The starting design is a 73-residue helical minibinder aimed at a Clp R domain-containing protein from Nocardia camponoti. All structures and outcomes here are computed, so read every effect on binding as a prediction.

Target sequence: MYETFNESARTAVVAAQEHARELRSLRITPAHVLVGALAQPDQELTVTVLSAHGITRDGLLAELASLPQISEAEWEADEPVSARQRQVRAERVRDAKPLPPGEKPPVPFSRNAKRILELALYEAMRYSELDIGAQYLVLGILQVDDPATVAVLGGADVVEAAEAELRAALEAAA

Starting binder: RRRRYRRLLRIFRLSKDLIEEFKEMVDEFIDYLEYHAKSGKYEEAYKYSKEEKKKYKKFRKKLKKAIEEFKKQ

Computed backbone of the complex, before any changes:
């Protein structure tokens, strides 16, 4: 549902793919989507609330850059890193249009990164909104319980407190 | 906390067909993004998604109806 996501939500998801490719990440995670969402002009309230809990876009980017990545040699060789990764990439290439010469395969979305897109619909419905905004992606990210994302954000207690404060702020602004 | 899952299960039960339709559209959106990432044409992903406007307008009508039914609970 491309048009059900508003422009900021769509841009956040596109940015997640762009960052994952730049970082040579193995998968797009909820944290990558959060980096994209915190860059959106209409998310000043979200940025303020999460910053009070130690969650910032620059901090997330630093954490993601420190994670294991496909090496530049592996990326430039256009070969999968592992048998599992090769299979995932091959399945996507098989089902998609031909890859132009010199193009690299895209970074796949993790299961939990896809799930936050689905959770954002539930959040929009909960607030009786037809358009899925970036704030609903953020609420989904804070709820999905992705272990790697929870760790990058500072642990389960930090995530729970940030979610509660963001909900309160969003309800007060409505 | 398990309250979130119980709420999702209630919504999922009432909107099950709608949620499955949305999951399919998320997969299509991801496929468009991944295709255009291969070609470096991320902005054209927006353009191609807009060509399916009629399909998404029908989905918005179903979503609005589901929201109204959810409120009646």
């Amino acid at each position: 549902m491309y048009e059900t996501f508003n422009e900021s939500a769509r841009t956040a998801v596109v940015a997640a793919q762009e960052h994952a490719r730049e970082l040579r990440s193995l998968r797009i995670t909820p944290a990558h989507v959060l980096v994209g969402a915190l860059a959106q002009p209409d998310q000043e309230l979200t940025v303020t609330v999460l910053s009070a809990h130690g969650i910032t876009r620059d901090g997330l980017l630093a954490e993601l850059a420190s994670l294991p990545q496909i090496s530049e040699a592996e990326w430039e060789a256009d070969e999968p890193v592992s048998a599992r990764q090769r299979q995932v990439r091959a399945e996507r290439v098989r089902d998609a249009k031909p890859l132009p010469p010199g193009e690299k395969p895209p970074v796949p979305f993790s299961r939990n990164a896809k799930r936050i897109l689905e959770l954002a619909l539930y959040e929009a419905m909960r607030y009786s909104e037809l358009d899925i905004g970036a704030q609903y992606l953020v609420l989904g990210i804070l709820q999905v319980d992705d272990p790697a994302t929870v760790a990058v954000l500072g642990g389960a207690d930090v995530v729970e407190a940030a979610e509660a404060e963001l909900r309160a702020a969003l309800e007060a602004a409505a | 906390r398990r309250r979130r899952y119980r709420r999702l299960l209630r919504i999922f039960r009432l909107s099950k067909d709608l949620i499955e339709e949305f999951k399919e559209m998320v997969d299509e959106f991801i496929d468009y993004l991944e295709y255009h990432a291969k070609s470096g044409k991320y902005e054209e992903a927006y353009k191609y998604s807009k060509e399916e406007k009629k399909k998404y307008k029908k989905f918005r009508k179903k979503l609005k109806k589901a929201i109204e039914e959810f409120k009646k609970q």

The binder's first helix lies across the target, setting F22, V26, F29, I30 and L33 against a largely hydrophobic surface that includes target F5, V13, F109, L117 and L121. Binder D27 forms a salt bridge with target K114. The second helix touches target V14 and E18, and the third rests against target M125 and L130. Each candidate is compared with its parent, the best design so far.

What does I11T+F22M+Y56H+I67L do to the starting design?

Prediction: The set is harmless but brings no clear gain, so the parent stays. Binder M22 contacts target L121 and Y122, giving up the ring's contacts with F5, E118 and I132, and T11 lets go of target Y122. Meanwhile, H56 hydrogen-bonds to target T4 and the M1 backbone, and L67 adds target L130. The gains and losses may cancel.

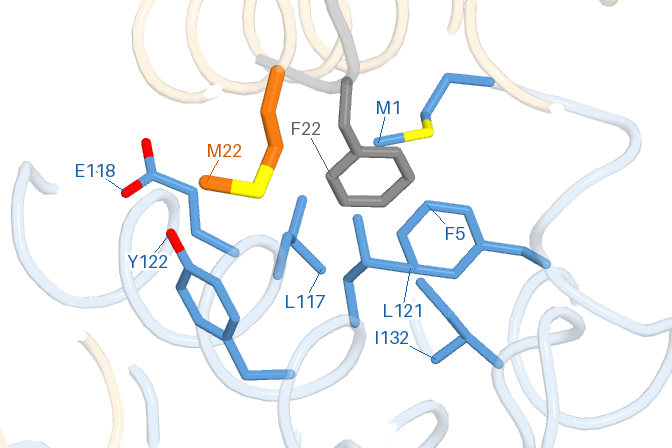
F22M near target F5, E118, L121 and I132, with the old side chain in gray, the new one in orange and target residues in blue. The close-ups each come from a single predicted structure, whose polar contacts are dashed; the text follows the consensus of the predictions, so the two can differ.

How does L8M+S39Y+Y42R+R60L fare?

Prediction: Binding weakens, and the candidate has no reliable placement on the target. In the parent, binder Y42 lies against target V14 and E18, while R60 pairs with target D131. Leucine cannot form that salt bridge, a possible cost, though there are no new contacts to check.

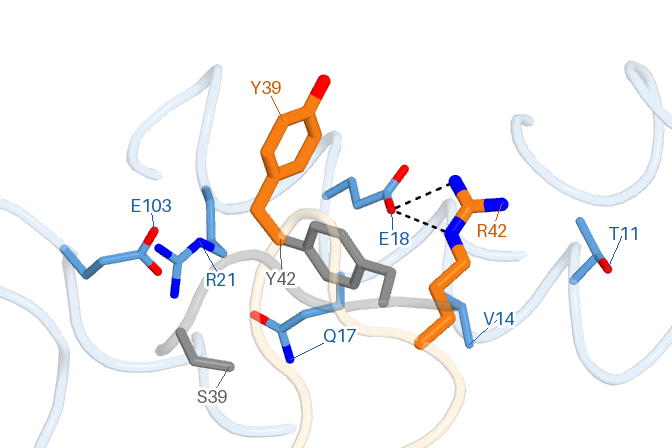
Y42R and S39Y with target V14, E18, R21 and E103.

What happens with Y5D+K38P+Y46F+R60K?

Prediction: The modelled interaction gets stronger, and this becomes the parent. Binder D5 forms a salt bridge with target R115, where tyrosine only packed. F46 contacts target R10 instead of Y2, and K60 keeps the bridge to target D131 while hydrogen-bonding to the E3 backbone. P38 retains target L99 and P106 and may stiffen the binder's loop. Any of the four could contribute.

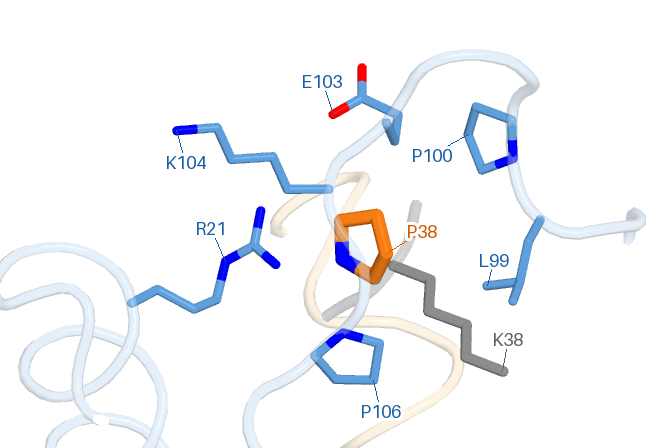
K38P near target L99 and P106, with the old binder laid onto the new pose.

Where does F12L+E24W+E28S+L33E lead?

Prediction: These changes are very harmful, leaving no dependable pose. The parent's L33 sits against target V13, V14 and F109, a nonpolar patch where a charged glutamate would probably be costly to bury. Binder F12 also had contacts to lose, with target Y122, M125 and R126, whereas E24 and E28 had little or none.

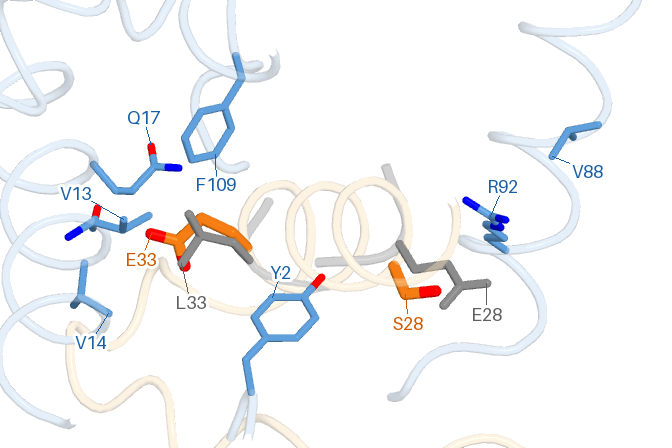
L33E and E28S with target V13, V14, R92 and F109.

What about the pair I19F+Y32K?

Prediction: The pair strengthens binding and is carried forward. Binder I19 touched only target Y122, while the larger F19 also reaches L121 and M125. K32 gives up the tyrosine's contact with target R92 and finds no lasting replacement. The broad aromatic face at 19 is the more obvious explanation, although it is not tested alone.

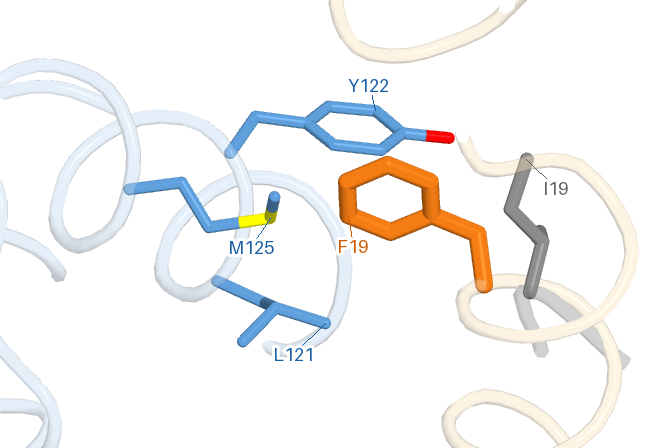
I19F beside target L121, Y122 and M125.

How does the new parent respond to F19Q+A37K?

Prediction: The modelled interaction gets much weaker. Binder Q19 only grazes target Y122, where phenylalanine covered a hydrophobic patch. A37 fitted against target Q17 and P106, but K37 merely brushes target K97. Both sites trade nonpolar packing for a polar side chain with little to hold, which may explain the drop.

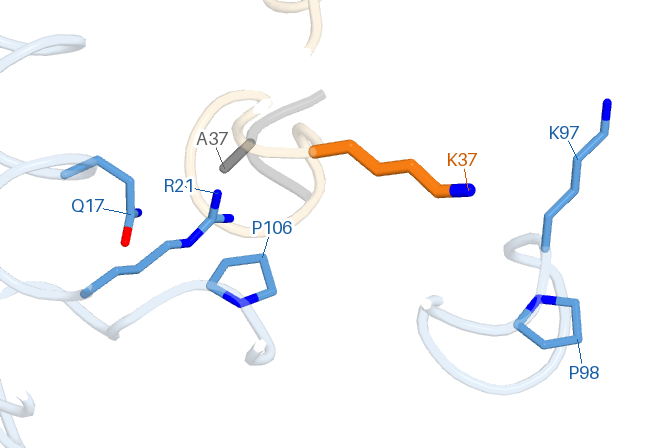
A37K with target Q17, R21, K97 and P106.

What comes of I30V+L33V+Y35I+S39G?

Prediction: This combination is helpful and becomes the parent. Binder V30 keeps target F109 and K114 but releases L117, and V33 contacts target Q17 and F109 in place of V13. G39 makes a backbone hydrogen bond to target E103, which serine hardly reached, while I35 has no stable contact. Smaller side chains and a more flexible loop may let the helix settle differently. Binder F19 now contacts target E118 and Y122, leaving L121 and M125.

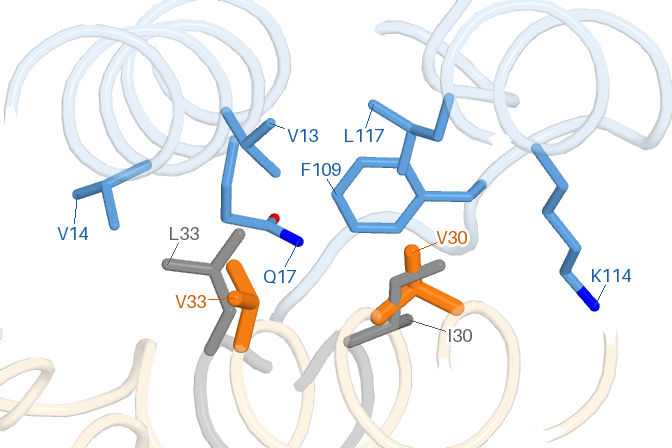
I30V and L33V among target V13, Q17, F109, K114 and L117.

What is the effect of F19L+V26I+Y42P+F46Q?

Prediction: Binding gets weaker, so the parent stays. Binder L19 has only a light hold on target E118 and Y122, and I26 loses target K114. P42 keeps target V14 but drops Q17 and the tyrosine's hydrogen bond to E18. Q46 gains a hydrogen bond to target R10 while losing V14. Removing three aromatic rings appears to cost more than that bond returns.

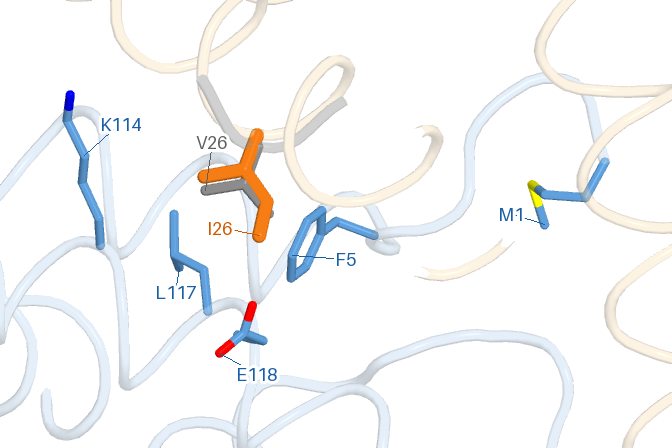
V26I beside target K114, L117 and E118.

How does F19I+P38K+G39D+Y56E compare?

Prediction: The set is harmful. Binder I19 just skims target L121, K38 loses target L99, and D39 lacks the backbone bond to target E103. Aspartate may also be a poor neighbor for that glutamate. Binder E56 gains hydrogen bonds to target E3 and T4, apparently too little to compensate.

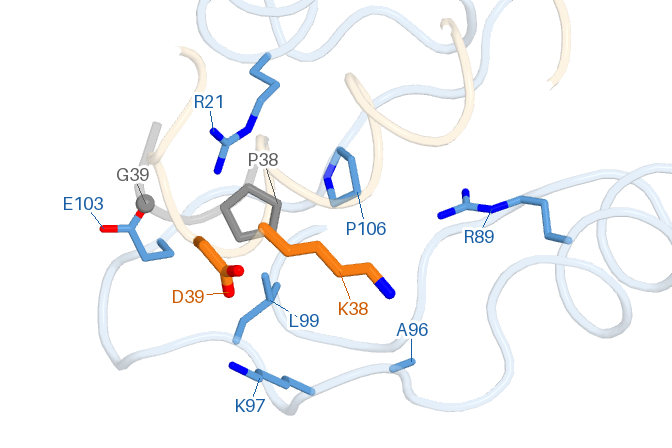
P38K and G39D near target K97, L99, E103 and P106.

What does F29V+A37G do?

Prediction: It weakens binding sharply. Binder F29 spans target M1, F5, R10 and V13, while V29 touches only Y2. G37 loses alanine's packing with target Q17, R21 and P106, along with the backbone hydrogen bond to R21. Glycine also tends to loosen a helix, so both changes are plausible causes.

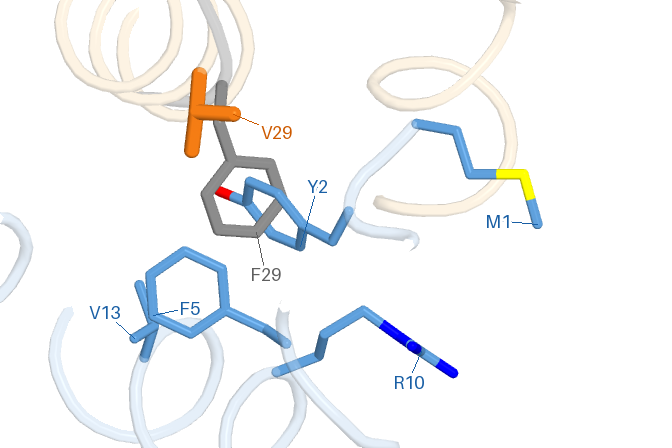
F29V with target M1, Y2, F5, R10 and V13.

And what about F29V+Y56Q?

Prediction: The modelled interaction weakens, though less severely. Binder V29 retains only target F5 from the ring's contacts, and Q56 adds hydrogen bonds to target T4. Valine seems too short to fill this site. The milder loss could come from keeping binder A37, gaining Q56, or both.

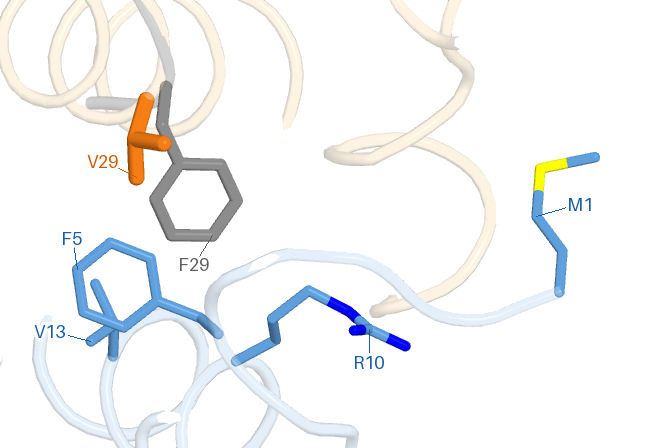
F29V facing target M1, F5, R10 and V13.

What happens with L18Q+F29A+Y56M+A66F?

Prediction: Binding is far weaker, and no trustworthy pose emerges. In the parent, binder L18, Y56 and A66 have little or no contact with the target. That makes F29A the leading suspect, since it cuts a well-packed ring down to a methyl group. The other changes could still disturb the binder's own fold.

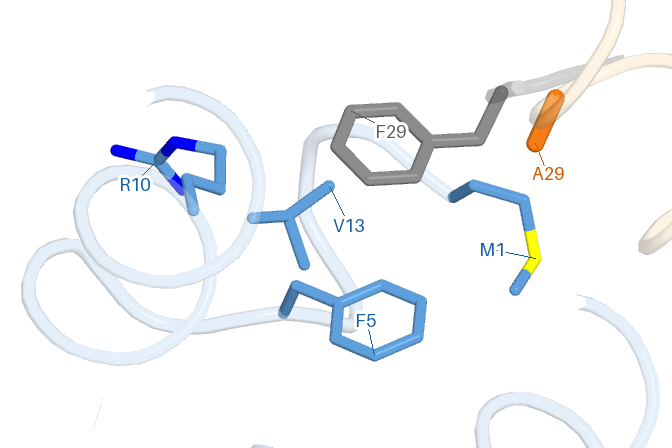
F29A with target M1, F5, R10 and V13.

How does F22M+Y42M+K64N+A66F turn out?

Prediction: It is very harmful. Binder F22 nestles among target M1, T4, F5, E118, L121 and I132, but M22 keeps only L121. M42 loses the hydrogen bond to target E18, while N64 still touches target L130 and F66 packs against target M125. The binder shifts, and its D27 parts from target K114. F22M was tolerated in the first candidate, so its cost may depend on the surrounding changes.

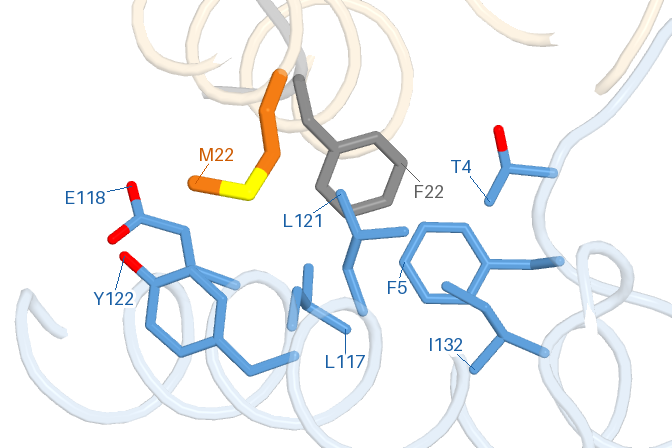
F22M among target T4, F5, E118, L121 and I132.

What follows from M25L+V33Y+K53M+K60F?

Prediction: The modelled interaction becomes much weaker. Binder L25 loses target M1, and F60 gives up the salt bridge to target D131 and the hydrogen bond to E3. Y33 hydrogen-bonds to the target V13 backbone and M53 contacts target Y2, but the binder moves and its F19 leaves target E118 and Y122. Tyrosine may be too bulky for the space valine occupied.

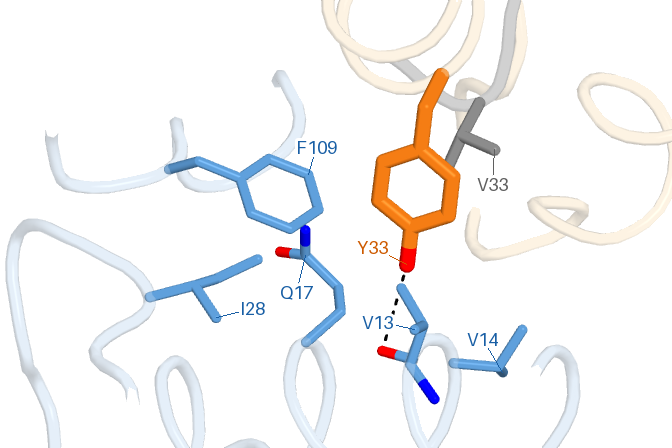
V33Y near target V13, Q17 and F109.

Where does F22M+E34Q+K60P+L63F land?

Prediction: Binding weakens, and the pose again shifts. Binder M22 holds only target L121, and Q34 makes glancing contacts where glutamate packed along target P106, V107 and P108. P60 loses the bridge to target D131 and may distort the binder's third helix. F63 keeps leucine's partners, target L121, M125 and L130, making it a less obvious cause.

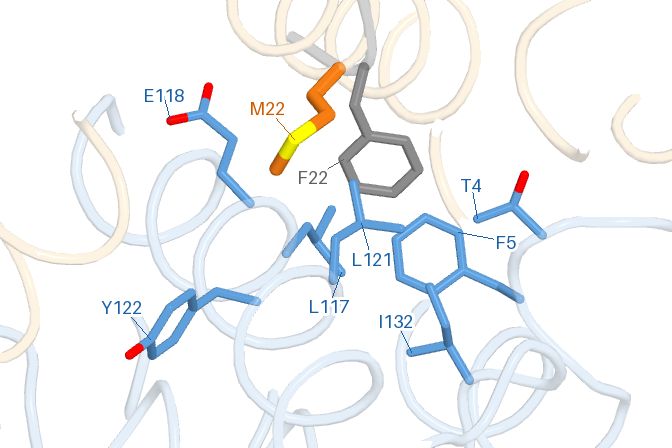
F22M with target F5, E118, L121 and I132.

What is the result of F22R+V33D+A37H+I67Y?

Prediction: The changes are strongly harmful, with no convincing bound arrangement. Binder R22 and D33 introduce charges at sites that packed against target F5, I132 and F109. H37 and Y67 add bulk where smaller residues met target Q17 and M125, respectively. Buried charge and crowding are both reasonable explanations.

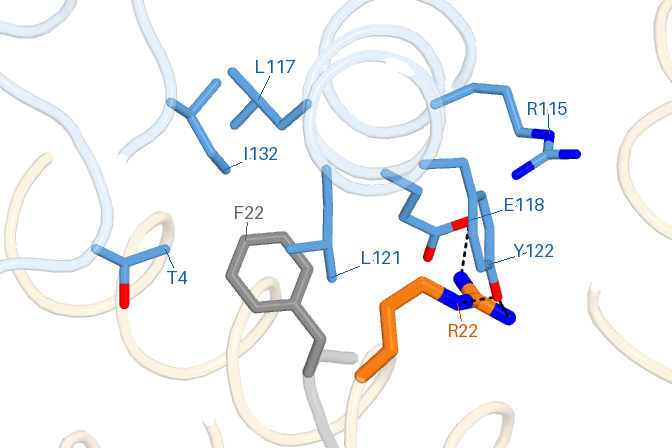
F22R near target L117, E118, L121 and I132.

How does Y56W+K60Y perform?

Prediction: The modelled interaction gets weaker, so the parent stays. Binder W56 contacts target T4, where tyrosine only brushed M1 and Y2. Y60 keeps target L130 but loses the D131 salt bridge and the E3 backbone bond. Extra aromatic surface seems a poor substitute for those polar contacts.

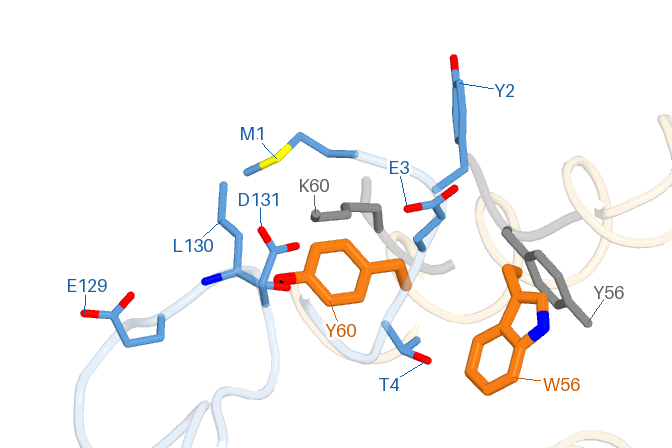
K60Y and Y56W with target E3, T4, L130 and D131.

The best design is the seventh candidate, which combines Y5D+K38P+Y46F+R60K, I19F+Y32K and I30V+L33V+Y35I+S39G. It has a confidently modelled interface and is predicted to bind far more strongly than the start.

Final binder: RRRRDRRLLRIFRLSKDLFEEFKEMVDEFVDKVEIHAPGGKYEEAFKYSKEEKKKYKKFKKKLKKAIEEFKKQ

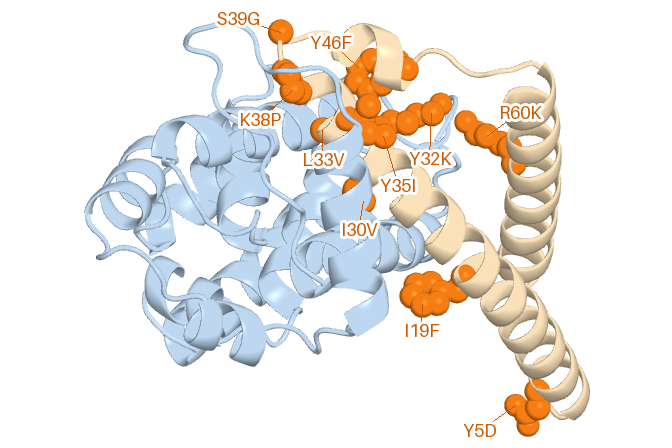
The final complex, with the target in pale blue, the binder in pale orange and side chains that differ from the start as orange spheres.

Because the changes came in groups, the preference at any one position is an inference. The predictions favor three phenylalanines along the binder's first helix: F19 against target Y122, F22 between target F5 and L121, and F29 over target F5 and V13. Beside them, they favor compact nonpolar residues, with V26, V30 and V33 along target L117, K114 and F109, and A37 against target Q17 and P106.

Around this core, the favored binder has P38 and G39 meeting the target loop from L99 to P106, aromatic Y42 and F46 over target V14, and hydrophobic L63 and I67 against target M125 and L130. Its charges complement the target's: binder D27 pairs with K114, D31 with R92, and K60 with D131.

The predictions argue against shrinking the rings at binder positions 19 and 29, placing charge or much bulk at 22, 33 or 37 beyond what those sites already hold, and giving up the positive charge at 60. New hydrogen bonds from binder position 56 never bring a net predicted gain when core packing is lost alongside them.